Substitutions in an antibody Fv against a Solibacillus ATP-binding protein

The target is an ATP-binding protein from Solibacillus, possibly just one domain of it: MKRMVLFTIGPTHSGKSSFARKLEQELEQVVVLDQDLQAEFLNAHYEKLVPQTGPNLLKFMLSETLLRYAIEKTAYHLILCNSNIYLAPRQQLLERFFPSEQFVRVFVYFDVPEATLLARIEQTLRDTKLFRDPNFTYEELLQSQLPQIDPPFSDEADYLLTVNGMTNFKQLIEEINEIIQKECSL

The starting design is an Fv with these heavy and light chains: VH: EVKLEESGGGLVQPGGSMKLSCVASGIKLSNYIISWVRQSPEKGLEWVAEINMRIKGYATHYAASVKGRFTISRDDSKSSVYLQMNNLRPEDTGIYYCTTEPPERYYFQYWGQGTSLTVSS VL: DIVLTQSPASLAVSLGQRATISCRASESLYFFNLDSRNWFQQRPGQPPKLLIYAARYLYSGVPARFSGSGSGTDFSLNIHPMEEDDTAMYFCQQSLEYPYTFGGGTKLEIK

Here is the predicted structure of the unmutated complex.
């Protein structure tokens, strides 16, 4: 039986995490692997081990360990909830960990207009006034991401689903469940 | 079109000082990590210094050979980066390039044409 | 420091033939989906120019006659067919750990 792997693809505030959480809540056989949670854990509890600048090597080593366990020791469908906005990292994950004979490869691309993303950032600040790092702003993060996005090609995965900020997550989850029933049932 | 233009190189005696500048156009420099890379016949290409983006606190890193003598800085409002070089040595001689790295790409993307520095008595 | 050892130091290749340049890293340059195995071209009188990133991905505008491959600590640049404009220095490079480092370079010429 094939399993599904699903990549969320999009910049900050595109709705990736909200979608991934909702999908995991509605489908018992799905697990979300979220690199931001791993980074938060390391920063909160192992800050001395986290590089201040440069590649966050520890985060990537932890991510690989967690993914290998999920693949080798479980039968869950997997959601990689990261920005995944760069071509090479997406393809390297697929080639290294998700062979097509074992996995149905699904991309969910959050193609949300910049104005909508900026409005969401402003709303987050109004709803929560909490910044953990005074030198960090989500607007600056978004501005660094947008010019660097490699939009996914339709042939990078078995399925490419596009979200534009108006998309109803219920309908999207229903489509994903249909893909699972079609490709991963038996 | 993206363009990086270095300036400020020239001839200087050992122990002297020099300040290099790099001005960017065609990109929003504040979205990039910036490095200086130098080149000489003896050492080839050598990374010298890095300054990160504002969201990383403008953190800096230096090659051991220049640490304590060189200071990298940036002014995003002028789309510029600088390298203050003090106590120069003959081994600092070379062509100095400014180069940009987009975050989380792990490569140098854009390069200037370079400015030549000669440290000779 | 991560040492990048390039070979050969110099290579002459006839027009239309294959050129292969090798790089060996003293440590792994990739984990999970972080990959810092890069190749640069430097034509005479010009700055370095990114050719290949993450071992095998062509940078925008780079001709398909350039290709890269690698496994573990070893990675290579391949040029086929060799053209006159490919006469240059070639450098492997890593940005995984400070200090970022380059290979010693390979001078590629038309035979």

Every structure here is a model, and every verdict on binding comes from a prediction about the interface, not from an experiment. Numbering runs sequentially along each chain, and binder residues are labelled heavy or light.

CDR-L1 lies against a largely hydrophobic helical surface, with light F32 among target F60, S63, E64, L67 and L93. Beside it, light R56 pairs with target E95. On the other side, heavy R54 pairs with target E140, while heavy R105 rests on target Y86 and reaches D150. This design is the first parent, and each mutant is compared with the current one.

1. With light D35→Y, the binder is predicted to hold the target far less avidly. The aspartate hydrogen-bonds to target Q92, whereas the tyrosine only lies against Q92 and P89. Heavy N31 and heavy Y32 also lose hydrogen bonds across the interface. The long ring may be awkward to accommodate here, though the contacts do not establish that. The parent stays.

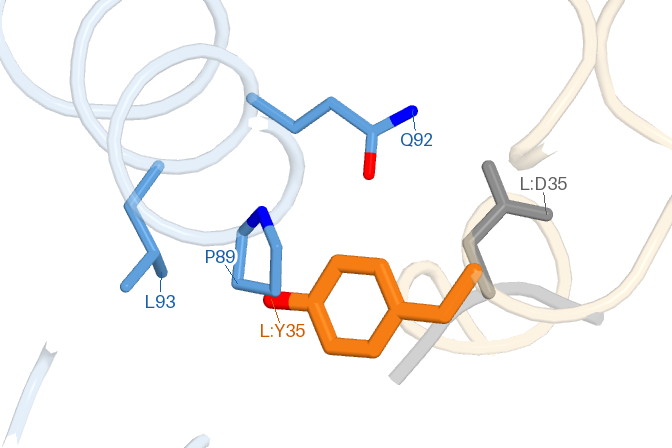
Light D35→Y beside target P89, Q92 and L93, with the old side chain gray, the new one orange and target residues blue. Throughout, dashed lines are the polar contacts of just the one model drawn; the discussion ignores those that don't recur across predictions.

2. In the mutant combining heavy Y32→E, P102→E and Y106→F with light F32→D, predicted binding is far weaker than the parent's. The model cannot place it reliably, so there are no new contacts to read. Putting a carboxylate where light F32 sits among hydrophobic side chains is plausibly costly. However, heavy Y32 and P102 both meet target Q148 in the parent, and heavy Y106 meets P55, so blame cannot be assigned. None is kept.

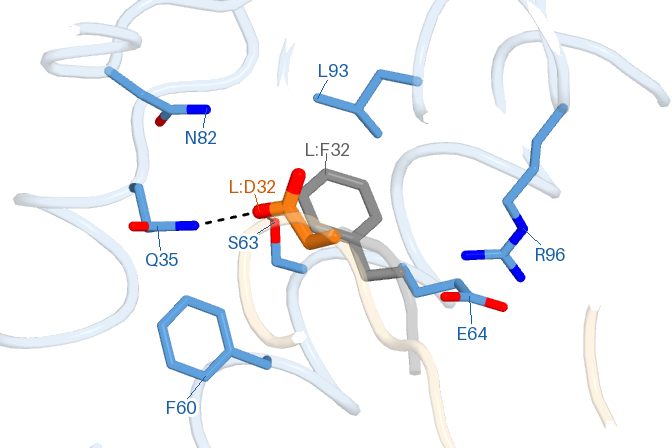
Light F32→D, with target residues including F60, E64, L93 and R96.

3. For heavy I55→F, the predicted effect on binding is essentially nil. The isoleucine touches target E140; the phenylalanine instead leans on target F131 and F136, and its backbone hydrogen-bonds to that of R132. This looks like an even trade of one contact surface for another, and the parent is unchanged.

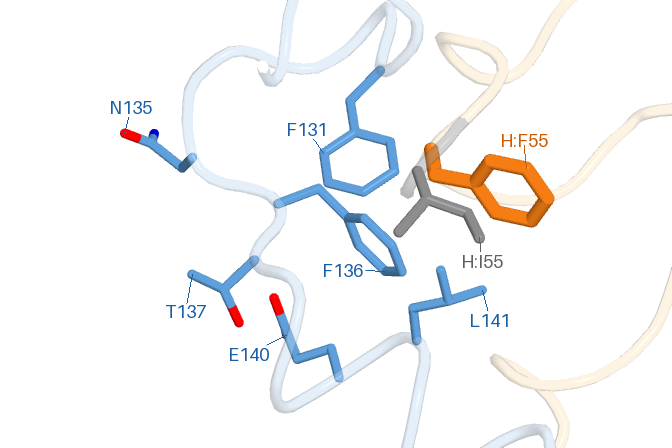
Heavy I55→F near target F131, F136 and E140.

4. Once light Y30→E, L34→M, D35→N and Y53→L are introduced, the binder is predicted to be neither tighter nor weaker. Light E30 adds a salt bridge to target R96, light M34 reaches P55 as well as F60, and light N35 keeps the hydrogen bond to Q92. Light L53 mostly lets go of target A88. The heavy N31 and Y32 hydrogen bonds vanish again, so their loss alone probably does not explain mutant 1. The set is dropped.

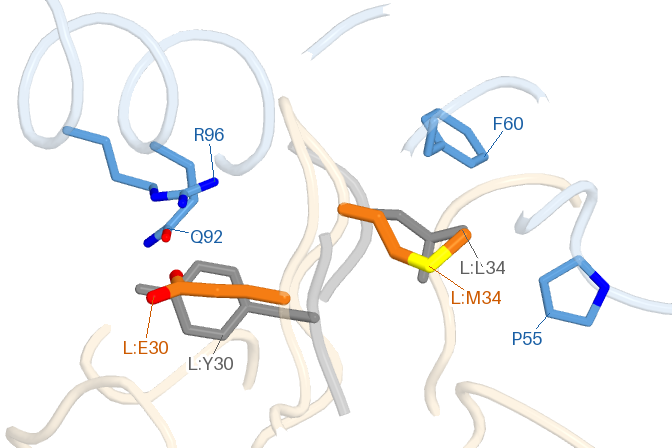
Light L34→M and Y30→E, with target P55, F60, Q92 and R96.

5. With light F31→Y, the binder is expected to grip the target more avidly. The ring still lies on target L57 and M61 and now meets F60 too, while light L96 picks up target L57. The hydroxyl has no evident hydrogen-bond partner, so the gain may come from better seating on this hydrophobic patch. This mutant becomes the parent.

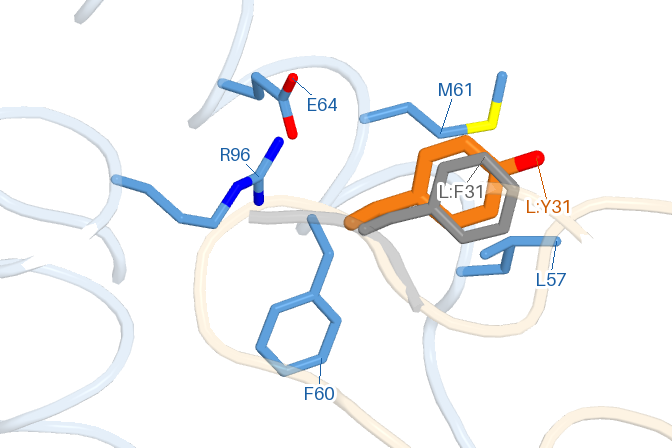
Light F31→Y beside target L57, F60 and M61.

6. In the heavy N31→I, light N33→A and light R56→K mutant, predicted binding is about as strong as the parent's. Heavy I31 covers target Q143 in addition to S144. Light A33 gives up target P89 and L93 for F60, and light K56 preserves the salt bridge to E95. Each could be neutral, or small effects could cancel. The parent stands.

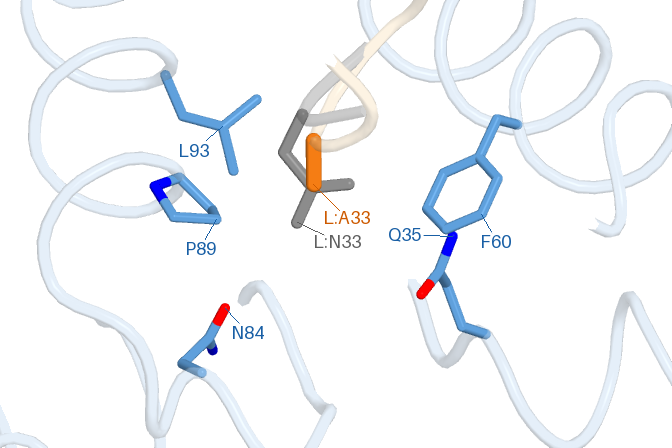
Light N33→A, with target residues including F60, P89 and L93.

7. Heavy R54→M leaves predicted binding about where it was. The arginine lies against target F136 and forms a salt bridge with E140, while the methionine finds no lasting contact. Evidently that ion pair adds little, perhaps because water solvates both charges about as well as they satisfy each other. The substitution is not carried forward.

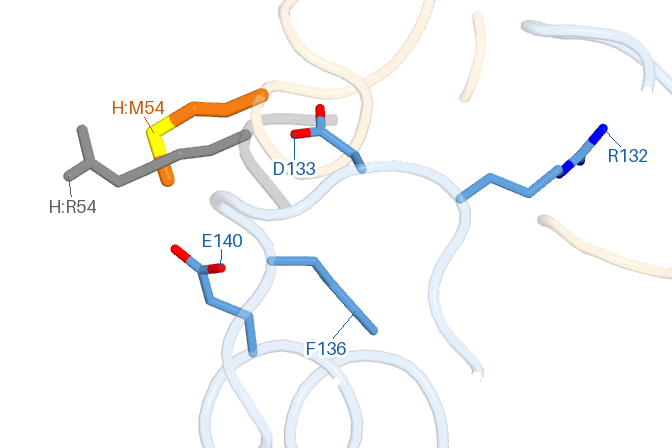
Heavy R54→M near target D133, F136 and E140.

8. Once heavy N31→D, light Y31→R and light R56→N go in, the binder is expected to be weaker. Light R31 loses target L57 and brings a charge to F60 and M61. Light N56, short and neutral, cannot pair with target E95, and heavy D31 only grazes S144. Either light-chain change is a reasonable suspect, and a new salt bridge from heavy R54 to target D133 does not make up the difference. All are discarded.

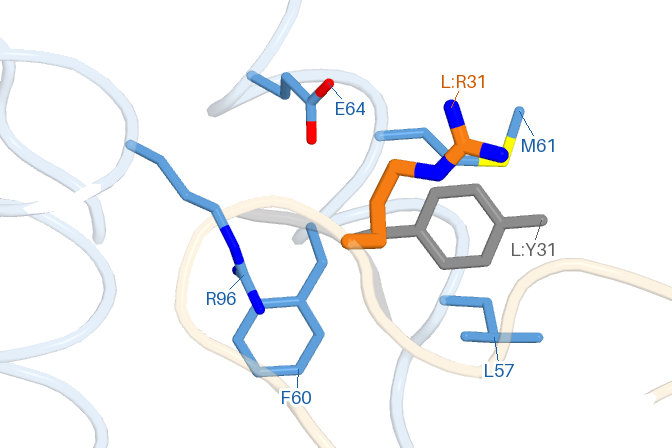
Light Y31→R beside target L57, F60 and M61.

9. With heavy R105→T, light Y30→W and light R56→Y, the binder is predicted to bind less avidly. Heavy R105 rests on target Y86, hydrogen-bonds to the Q148 backbone and pairs with D150; threonine does none of this. Light Y56 forfeits the salt bridge to target E95, while light W30 simply takes over the contact with R96. The missing arginines are the likely cause, in unknown proportions. The parent remains.

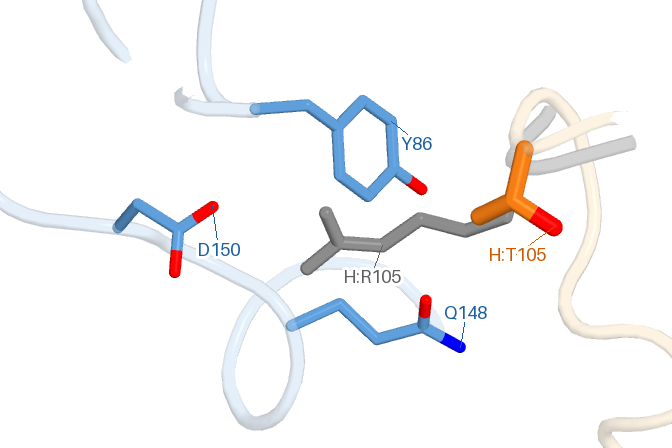
Heavy R105→T, with target Y86, Q148 and D150.

10. In the heavy N31→I, heavy I55→M and light Y57→F mutant, predicted binding is stronger than the parent's. Heavy I31 again spans target Q143 and S144, and heavy M55 keeps E140 and L141 while releasing T137. Light F57 adds target L87 to its contacts with A88, Q91 and Q92. Shedding polar groups may let these positions pack more comfortably, but no substitution is tested alone. All three pass into the new parent.

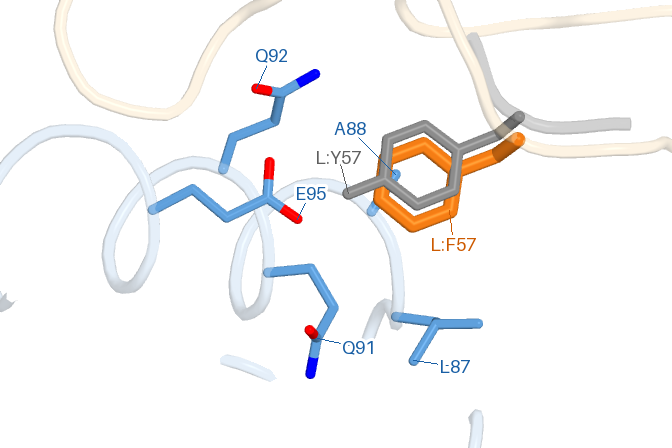
Light Y57→F against target L87, A88, Q91 and Q92.

11. For heavy L29→F, the prediction shows no real movement in binding. Neither side chain makes sustained contact with the target, so the extra ring presumably has nothing to offer the interface. The parent keeps its leucine.

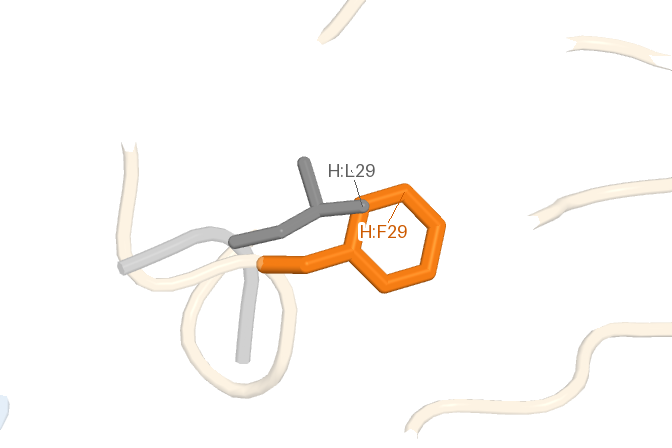
Heavy L29→F, with no target residue near enough to draw.

12. Once light Y30→P, N33→F and Y53→L are made, modelled binding is much as before. Light F33 adds target F60 to P89 and L93, but light P30 and L53 scarcely reach R96 and A88. Heavy P103 also loses its backbone hydrogen bond to target Y86, and light Y31 slips off F60. Gains and losses may balance, and nothing is retained.

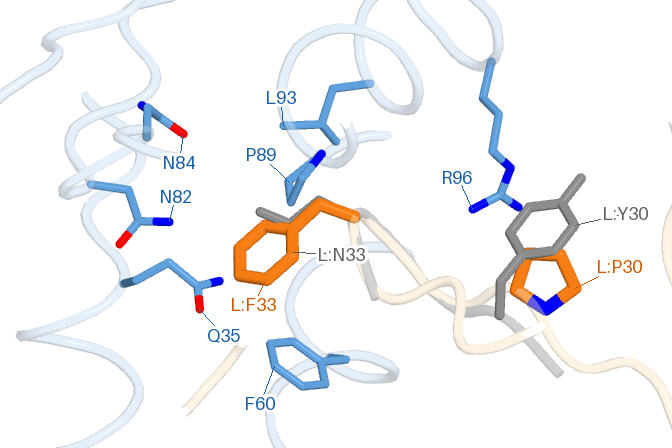
Light N33→F and Y30→P, with target residues including F60, P89, L93 and R96.

13. With heavy P103→L and light D35→H, S95→F and Y100→L, the binder is predicted to bind more avidly. Heavy L103 keeps the backbone hydrogen bond to target Y86 and adds packing on S144. Light H35 rests on target Q92 without the aspartate's hydrogen bond, so that bond appears dispensable. Light F95 and L100 have little or no target contact, but may reshape the neighboring loops: heavy E50 and H61 now engage target T53, as light Y98 loses its hydrogen bonds to T53 and G54. The credit belongs to the set, which becomes the parent.

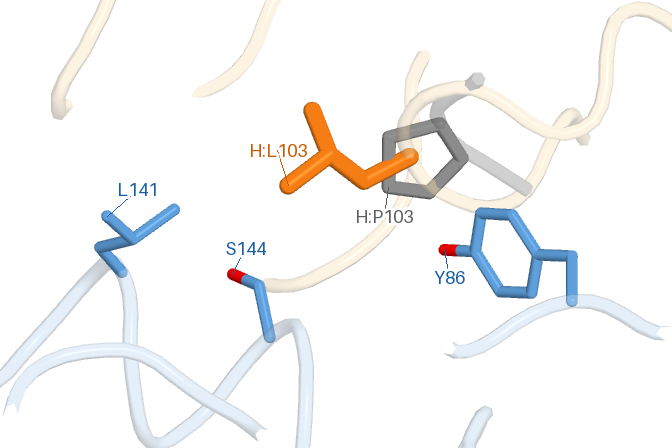
Heavy P103→L beside target Y86, L141 and S144.

14. In the heavy K56→Q, light N33→A and light R56→K mutant, predicted binding is weaker than the parent's. The local contacts do not explain why: heavy position 56 stays clear of the target, light A33 still meets P89 and L93, and light K56 still pairs with E95. Elsewhere, heavy M55 loses target E140 and heavy L103 loses S144. Both light substitutions were tolerated in mutant 6, so the different background or the heavy substitution may matter. The parent is kept.

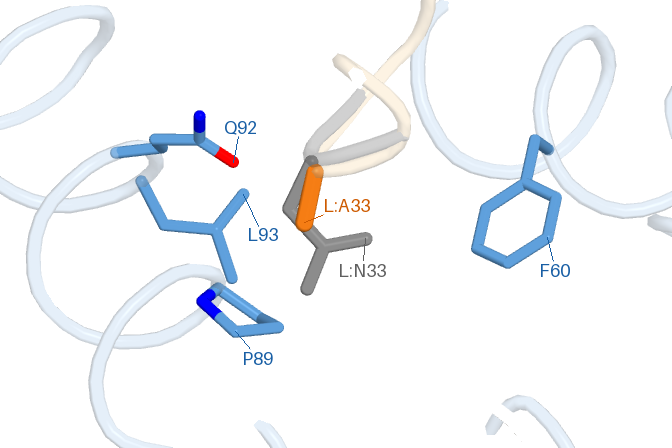
Light N33→A near target F60, P89, Q92 and L93.

15. Heavy R54→F and E104→R, together with light R56→K and F57→M, send predicted binding sharply down. Heavy F54 loses the salt bridge to target E140, though mutant 7 managed without it. Light K56 holds on to target E95, but light M57 loses Q92 and light Y53 leaves A88. Heavy position 104 only brushes target Y86 either way, so its charge reversal might act through the loop itself. These modest contact changes do not readily account for so large a drop. None is adopted.

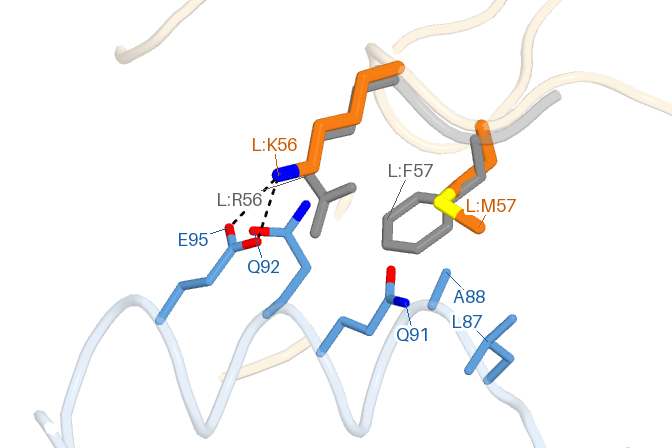
Light F57→M and R56→K, with target L87, A88, Q91, Q92 and E95.

16. Once heavy E104→L and R105→L and light Y31→W and F95→L are introduced, the binder is predicted to be far weaker, and it sits differently on the target. Light W31 leaves target L57 and M61 for E64, Q92, L93, R96 and F97, perhaps because the indole does not suit the tyrosine's site. Both heavy leucines touch target Y86, but the polar links to Q148 and D150 are gone. Light L95 remains marginal. Either the bulkier ring or the lost arginine could be responsible, and the parent stays.

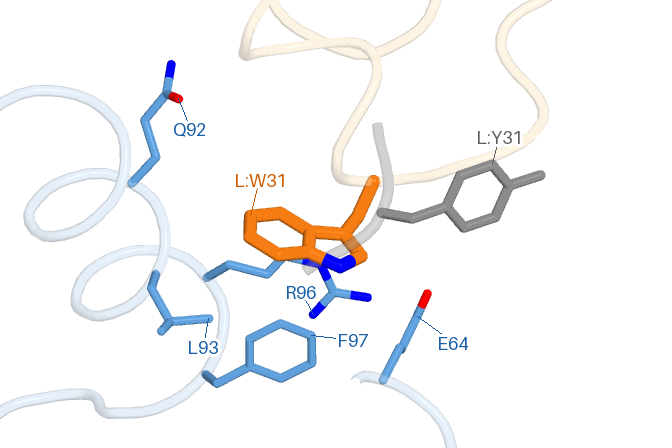
Light Y31→W with target E64, Q92, L93, R96 and F97, the old binder superimposed on the new pose.

The best design overall is mutant 13, which is confidently modelled and predicted to bind far better than the start. It carries heavy N31→I, I55→M and P103→L, and light F31→Y, D35→H, Y57→F, S95→F and Y100→L.

Its sequences are: VH: EVKLEESGGGLVQPGGSMKLSCVASGIKLSIYIISWVRQSPEKGLEWVAEINMRMKGYATHYAASVKGRFTISRDDSKSSVYLQMNNLRPEDTGIYYCTTEPLERYYFQYWGQGTSLTVSS VL: DIVLTQSPASLAVSLGQRATISCRASESLYYFNLHSRNWFQQRPGQPPKLLIYAARFLYSGVPARFSGSGSGTDFSLNIHPMEEDDTAMYFCQQFLEYPLTFGGGTKLEIK

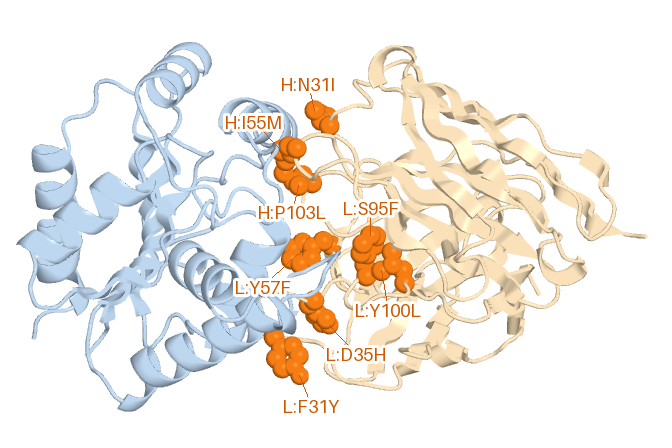
The whole final complex, target pale blue and binder pale orange, with side chains that differ from the start as orange spheres.

For this target, the predictions favor aromatic packing from the light chain: tyrosine at light 31 on target L57 and M61, phenylalanine at light 32 among F60, L67 and L93, and phenylalanine at light 57 on L87 through Q92. They also favor arginine at heavy 105 for target Y86, Q148 and D150, a positive charge at light 56 for E95, and nonpolar side chains at heavy 31, 55 and 103 along the E140 to S144 helix. Only the light Y31 gain is isolated; the rest is inferred from combinations. Light 30 and heavy 29 look permissive, and the heavy R54 salt bridge seems optional.

The clearest thing to avoid is tyrosine at light 35, where aspartate, asparagine and histidine all appear acceptable. Charges at light 31 or 32, tryptophan at light 31, and removal of the charge at heavy 105 or light 56 occur only in mutants with weaker predicted binding.